Interviewer: The target is a YceI family protein from Streptomyces: MSGLYTIDRTRSTVGFSVHHAMASHAQGEFTEFEGLIKIGGNRSRSEAYLSVQTYSAETGSPSLNAQVSGAEFLDATTFPLMSFRSNGYLDTRAERLRLSGFFRIKDIELPVPVDLAFVEASHDKRGQERVNFEGTVDLLSSDWGLDWATSPLSYKMRLRLGISAVRLDPARAA

The starting binder is a nanobody: QVQLVESGGGLVQAGGSLRLSCAASGSLSRFTVSGWYRQAPGKQRELVAAINRLDNAIYADSVKGRFTLSRDNAKNTVYLQMNSLKPEDTAVYYCNVSDHDTYWGQGTQVTVSS

This is the structural model for those sequences.
């Protein structure tokens, strides 16, 4: 459904896992994030933006939370946000939103493709359109200088996105 | 709660420029999205441009390349620079900001004559 959408944080998830080979070192969710999505009538004109508060990593363990958000990894005190900005599209099949774009983590910004499956569209009680997407993004931590302090090994970070976005209602005036 | 005051509209010749301003009564940094919509006579209100807190801007296809949206958080003001104006840009332009709720200004008329 074409239009401008904002991510509904209360119905969306930005999950993460950090692992090397088959071993998981941390997994959880970021609880604070926001996003803006334009779905083009020509899907090639779609755009997406996501920002995530790096301090909001939640693993169920205070010590793991501190490790993920701490100076040895995301360094949330210095870099409060990580973000994605699209700059094009890769392939616009009917049931997918496939974007080229850049992920910024800390002070490094690198190209990362994002591929989201369309899950469903609905309307809320007020008639506002809602669209749901899901997908994963795999990041090699060393590309952004994310060194887990005592390890010489590169870790992979997987983001699992469950996105529910609400169309901004152009007919609603104050 | 939130008051939005638009200014900068008016009559302009095709090919000309206008800069719309929208002053918010509160802190602009509160809102996740700020922007402009427009409504021509007999048409539905449509998106012109929207900008997030990271200054990533989205534009309607019909204005991309001609219009530039920006924010000044120190002045709590959203700006729309409109260049290369066309008669089809004639509309009432409404400032809009959103957090959990959506807030609108009263609108400012832009008229582009041939």
């Amino acid at each position: 459904m074409s239009g401008l959408y904002t991510i509904d944080r209360t119905r969306s998830t930005v999950g993460f896992s950090v692992h090397h080979a088959m071993a998981s070192h941390a997994q959880g969710e970021f609880t604070e994030f926001e996003g803006l999505i334009k779905i083009g009538g020509n899907r090639s004109r779609s755009e997406a933006y996501l920002s995530v508060q790096t301090y909001s990593a939640e693993t169920g363990s205070p010590s793991l939370n501190a490790q993920v958000s701490g100076a040895e990894f995301l360094d949330a005190t210095t870099f409060p946000l990580m973000s994605f900005r699209s700059n094009g599209y890769l392939d616009t099949r009917a049931e997918r939103l496939r974007l080229s774009g850049f992920f910024r983590i800390k002070d490094i910004e690198l190209p990362v493709p994002v591929d989201l499956a369309f899950v469903e569209a609905s309307h809320d009680k007020r008639g506002q359109e809602r669209v749901n997407f899901e997908g994963t993004v795999d990041l090699l931590s060393s590309d952004w200088g994310l060194d887990w302090a005592t390890s010489p090994l590169s870790y992979k970070m997987r983001l699992r996105l469950g996105i529910s976005a609400v169309r901004l209602d152009p007919a609603r005036a104050a | 709660q939130v008051q939005l005051v638009e200014s900068g509209g008016g009559l302009v010749q095709a090919g000309g420029s206008l800069r719309l301003s929208c002053a918010a009564s509160g802190s602009l940094s509160r809102f996740t999205v700020s922007g402009w919509y427009r409504q021509a006579p007999g048409k539905q209100r449509e998106l012109v441009a929207a900008i997030n807190r990271l200054d990533n801007a989205i534009y309607a296809d019909s204005v991309k390349g001609r219009f530039t949206l920006s924010r000044d958080n120190a002045k709590n003001t959203v700006y729309l620079q409109m260049n290369s104006l066309k008669p089809e840009d004639t509309a009432v332009y409404y400032c809009n900001v959103s957090d959990h709720d959506t807030y609108w200004g009263q609108g400012t008329q832009v008229t582009v004559s041939s």

Where does it sit?

Designer: Mostly across the target's strands. CDR2 covers target E34, L36, K38 and Y49, while the framework reaches target P170. Numbering is sequential along each chain, without an antibody scheme. Every structure and outcome here is a computed prediction rather than a measurement.

Interviewer: The first trial changes the binder by R53H/N56Y/I58N. What happens?

Designer: R53 forms a salt bridge with target E34, N56 touches target Y49, and I58 nestles among target L4, L36, K38, E47 and Y49. The variant ranks far lower than the start, with no reliable pose. Losing both a charge pair and hydrophobic packing is a plausible cause.

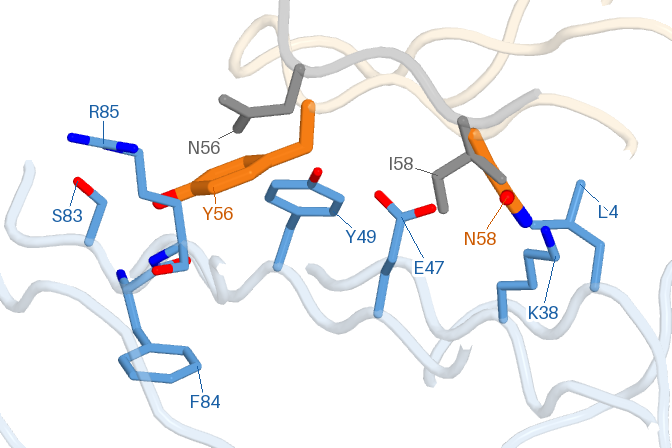
I58N and N56Y overlaid on the earlier pose near target K38, E47 and Y49, with old side chains gray, new ones orange and target residues blue. The close-ups each come from a single predicted structure, whose polar contacts are dashed; the text goes by what most predictions agree on, which may be fewer bonds.

Interviewer: What about T32I/S34A in CDR1?

Designer: T32 rests against target E34, and S34 has no stable contact. The pair ranks higher and becomes the running best. I32 still meets target E34 and A34 adds no contact, so the interface leaves the gain unexplained.

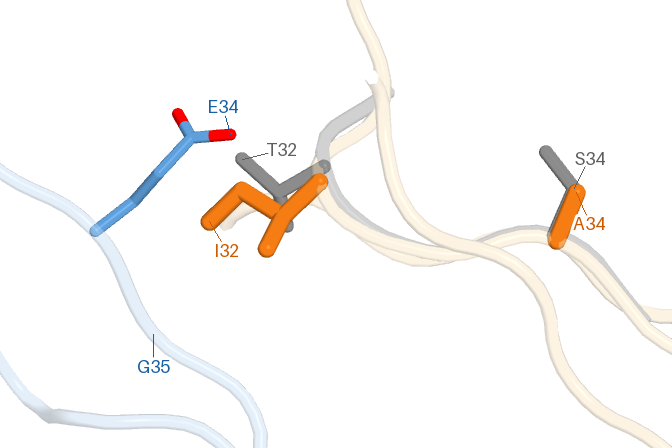
T32I and S34A beside target E34 and G35.

Interviewer: And I32Y/L54R on top of that?

Designer: I32 touches target E34, while L54 in CDR2 grazes target S51, L81 and S83. The ranking hardly moves, and neither substitution is kept. Y32 loses steady contact and R54 gains a salt bridge to target E34, changes that may offset each other.

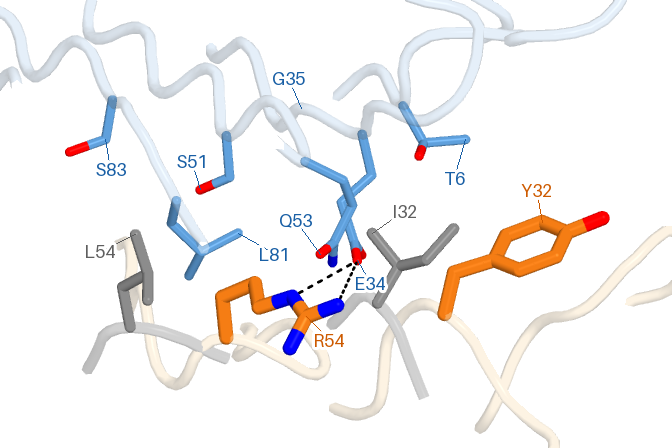
L54R and I32Y with target E34, S51 and L81.

Interviewer: What does H100E do in CDR3?

Designer: H100 has no lasting target contact. The variant ranks about the same, so histidine stays. The glutamate finds no steady partner either, which probably explains it.

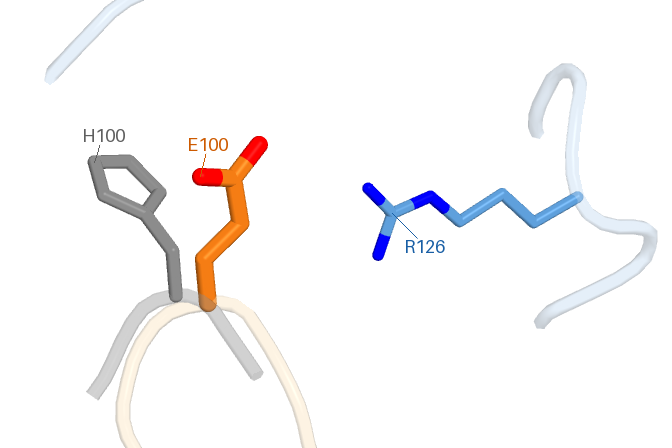
H100E near target R126.

Interviewer: How does L54G/Y59F fare?

Designer: L54 only brushes the target, and Y59 hydrogen-bonds to target K38 through its backbone. This trial ranks far lower. F59 keeps that bond, while G54 makes no steady contact. Glycine might loosen CDR2, or the tyrosine hydroxyl might support the nanobody's fold, but the contacts alone don't account for the drop.

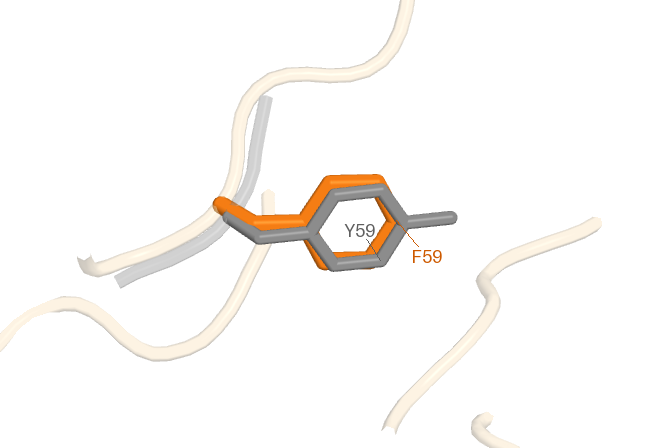
Y59F, with no target residue close enough to draw.

Interviewer: What about two arginines, N56R/I58R?

Designer: Both original residues touch target Y49, and I58 also meets target L36, K38 and E47. The design ranks far lower and cannot be placed with confidence. Long, positive side chains may fit poorly on this partly hydrophobic patch beside target K38.

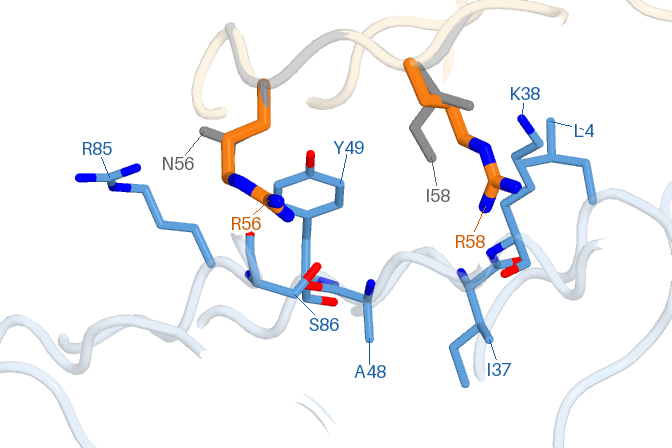
I58R and N56R overlaid on the earlier pose near target K38, Y49 and R85.

Interviewer: And I58L alone?

Designer: I58 starts with those same four neighbours, and the substitution ranks lower. Leucine retains target K38 and Y49 and reaches target L4, but loses target L36 and E47. Since the two side chains are hydrophobic isomers, shape seems to matter here.

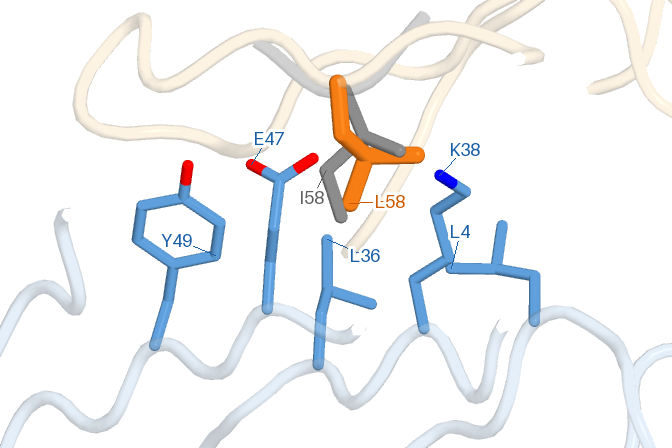
I58L among target L4, L36, K38, E47 and Y49.

Interviewer: What comes of F31Y in CDR1?

Designer: F31 makes no steady contact with the target. Tyrosine ranks higher and joins T32I/S34A in the running best. It has no steady contact itself, but binder Y37 gains a hydrogen bond to target D169 and binder D101 a salt bridge to target R126, while binder W104 leaves target R172. The effect is probably indirect.

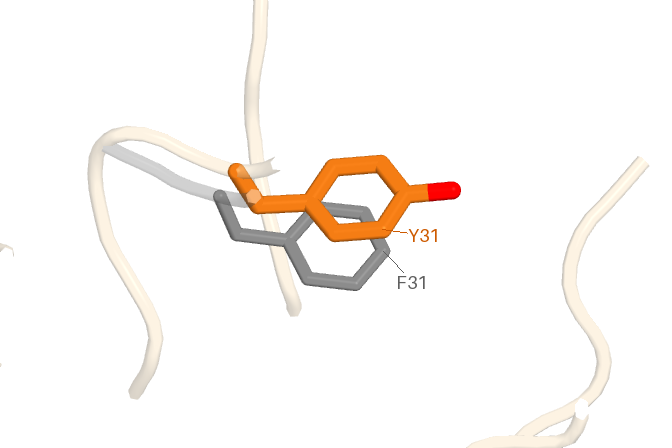
F31Y, with no target residue within drawing distance.

Interviewer: Next is A57I/S98Y/H100E.

Designer: All three make only glancing contacts: A57 with target E47 and Y49, S98 with target L168, and H100 with target T10. Together the substitutions rank higher and are carried forward. Y98 lies against target T6 and L168, while E100 forms a salt bridge with target R126 and a backbone hydrogen bond with target Q128. I57 remains peripheral. Fuller CDR3 contact may explain the gain, though no single substitution can take the credit.

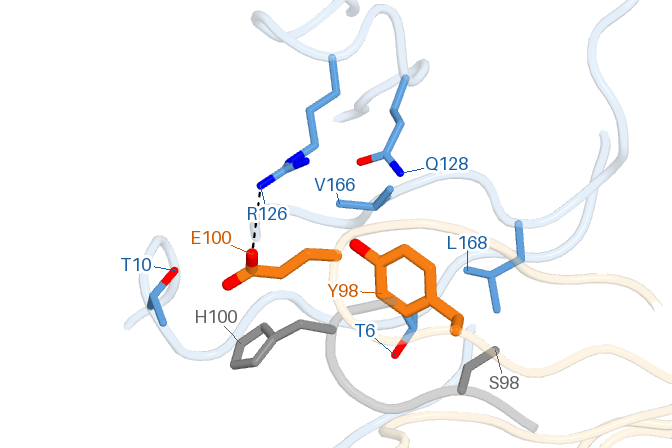
S98Y and H100E with target T6, R126, Q128 and L168.

Interviewer: How about V33R/R53Y/I58T?

Designer: V33 sits against target T6, L36 and L168, R53 pairs with target E34, and I58 covers target L4, L36, I37, K38 and Y49. The result ranks far lower, without a trustworthy pose. It plausibly suffers from forcing charge into a hydrophobic spot while removing a salt bridge and trimming the packing.

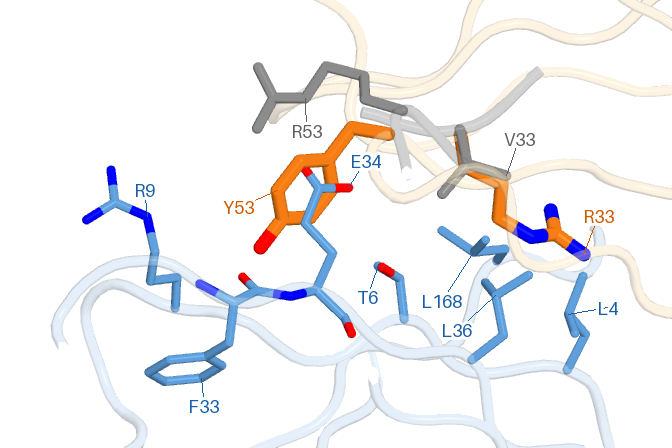
R53Y and V33R overlaid on the earlier pose near target E34, L36 and L168.

Interviewer: And I57L/Y98W/T102K?

Designer: I57 skims target L36 and Y49, Y98 contacts target T6 and L168, and T102 just reaches target L168. The variant ranks about level and is not kept. W98 adds target V166 and a hydrogen bond to target Q128, and K102 bonds to the backbone of target R167 and D169. Extra contacts need not improve predicted binding.

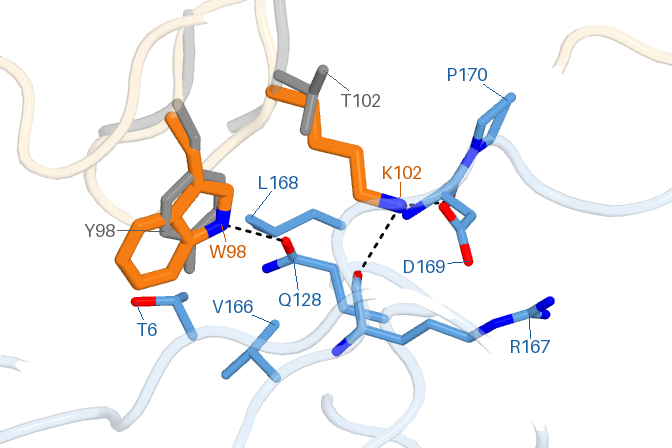
Y98W and T102K near target Q128, V166, R167 and D169.

Interviewer: What happens with I51R/R53Y/I58E?

Designer: I51 lightly touches target L36, R53 holds target E34, and I58 fills the patch around target L36 and Y49. This ranks far lower, and no dependable pose emerges. Replacing two hydrophobic residues with charged ones and removing the salt bridge may disrupt CDR2's fit.

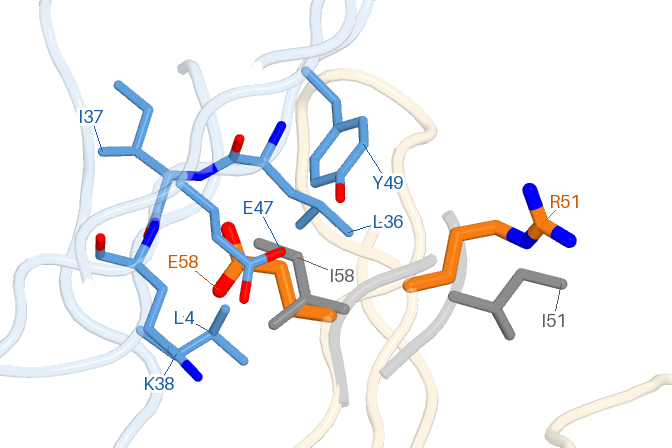
I58E and I51R overlaid on the earlier pose near target L36, K38, E47 and Y49.

Interviewer: And N56F/Y98L?

Designer: N56 touches target L36 and Y49 and hydrogen-bonds to target S51, while Y98 covers target T6 and L168. The pair ranks far lower, and the pose shifts. L98 keeps both neighbours, but F56 loses the hydrogen bond and lies against target Y49 and R85. Binder V33 and Y37 lose contacts too. The bulky ring may displace the binder, though its effect isn't isolated.

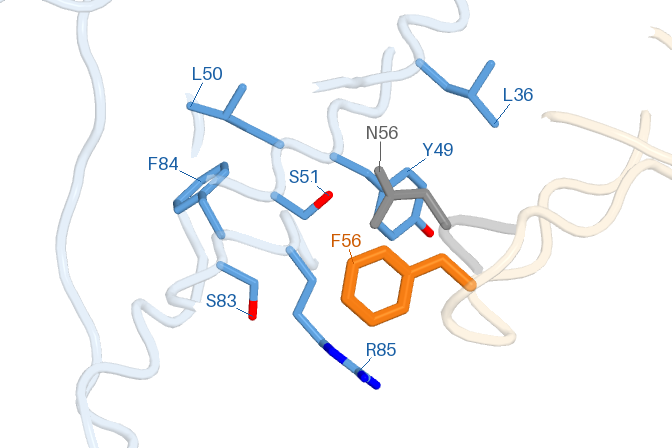
N56F near target L36, Y49, S51 and R85.

Interviewer: What does N52D/E100W give?

Designer: N52 leans on target L36, and E100 engages target R126 and Q128. The ranking is essentially unchanged, so the running best stands. D52 gains a hydrogen bond to the backbone of target G35 but approaches the like charge of target E34. W100 trades the salt bridge for contact with target D8, with backbone bonds to target R126 and Q128. Gains and costs may cancel.

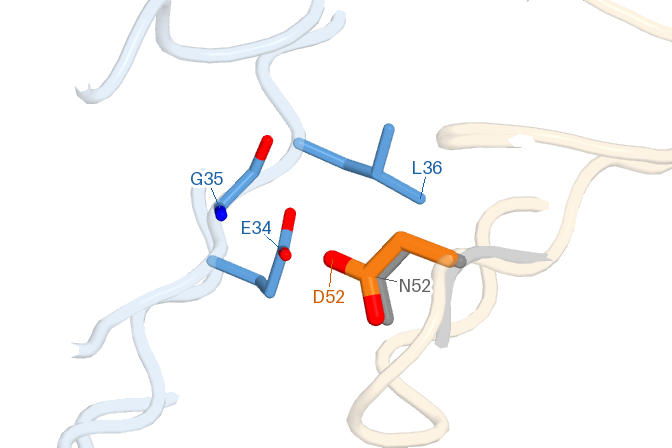
N52D beside target E34, G35 and L36.

Interviewer: And E100S by itself?

Designer: E100 has its salt bridge to target R126 and backbone bond to target Q128. Serine ranks about the same and is not adopted. It makes just a backbone hydrogen bond to target R126, suggesting that the salt bridge is dispensable.

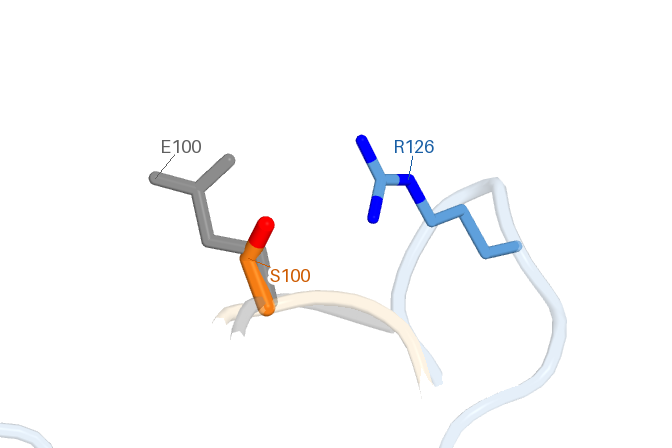
E100S beside target R126.

Interviewer: What about Y59D/Y98I?

Designer: Y59 bonds through its backbone to target K38, and Y98 spans target T6 and L168. This variant ranks lower. D59 preserves the bond, but I98 loses target T6, and binder V33 loses target T6 and L36. Reduced packing may be responsible, although the change at 59 could contribute.

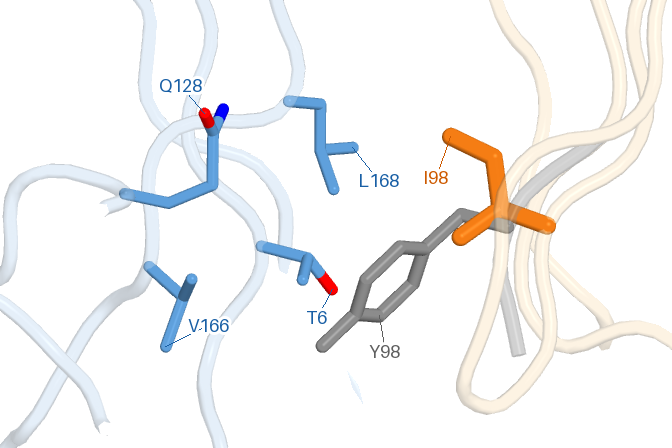
Y98I with target T6, Q128, V166 and L168.

Interviewer: Which design is best overall?

Designer: The one carrying F31Y/T32I/S34A/A57I/S98Y/H100E, which ranks far higher than the start and has a confidently predicted interface: QVQLVESGGGLVQAGGSLRLSCAASGSLSRYIVAGWYRQAPGKQRELVAAINRLDNIIYADSVKGRFTLSRDNAKNTVYLQMNSLKPEDTAVYYCNVYDEDTYWGQGTQVTVSS

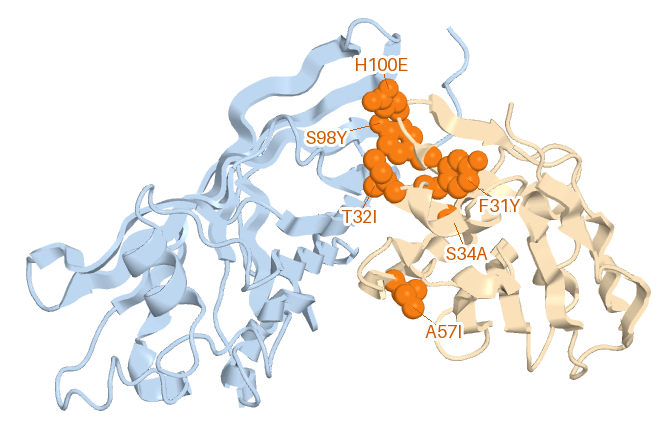
The whole final complex, with the target pale blue, the binder pale orange and side chains that differ from the start as orange spheres.

Interviewer: So what does this target want from a binder?

Designer: The predictions favor a closely fitted hydrophobic centre with polar contacts around it. Binder position 58 suits isoleucine against target L36, K38 and Y49, where even leucine ranks lower. Evidence from combined substitutions also supports a small hydrophobic V33, a positive R53 facing target E34, a compact polar N56 bonding to target S51, and an aromatic residue at 98 over target T6 and L168. Tyrosine is preferred to phenylalanine at 31, apparently indirectly, while position 100 tolerates varied side chains.

The predictions disfavor combinations that put polar or charged residues at 58, add bulk at 56, remove R53's charge, or replace Y59 alongside glycine at 54 or isoleucine at 98.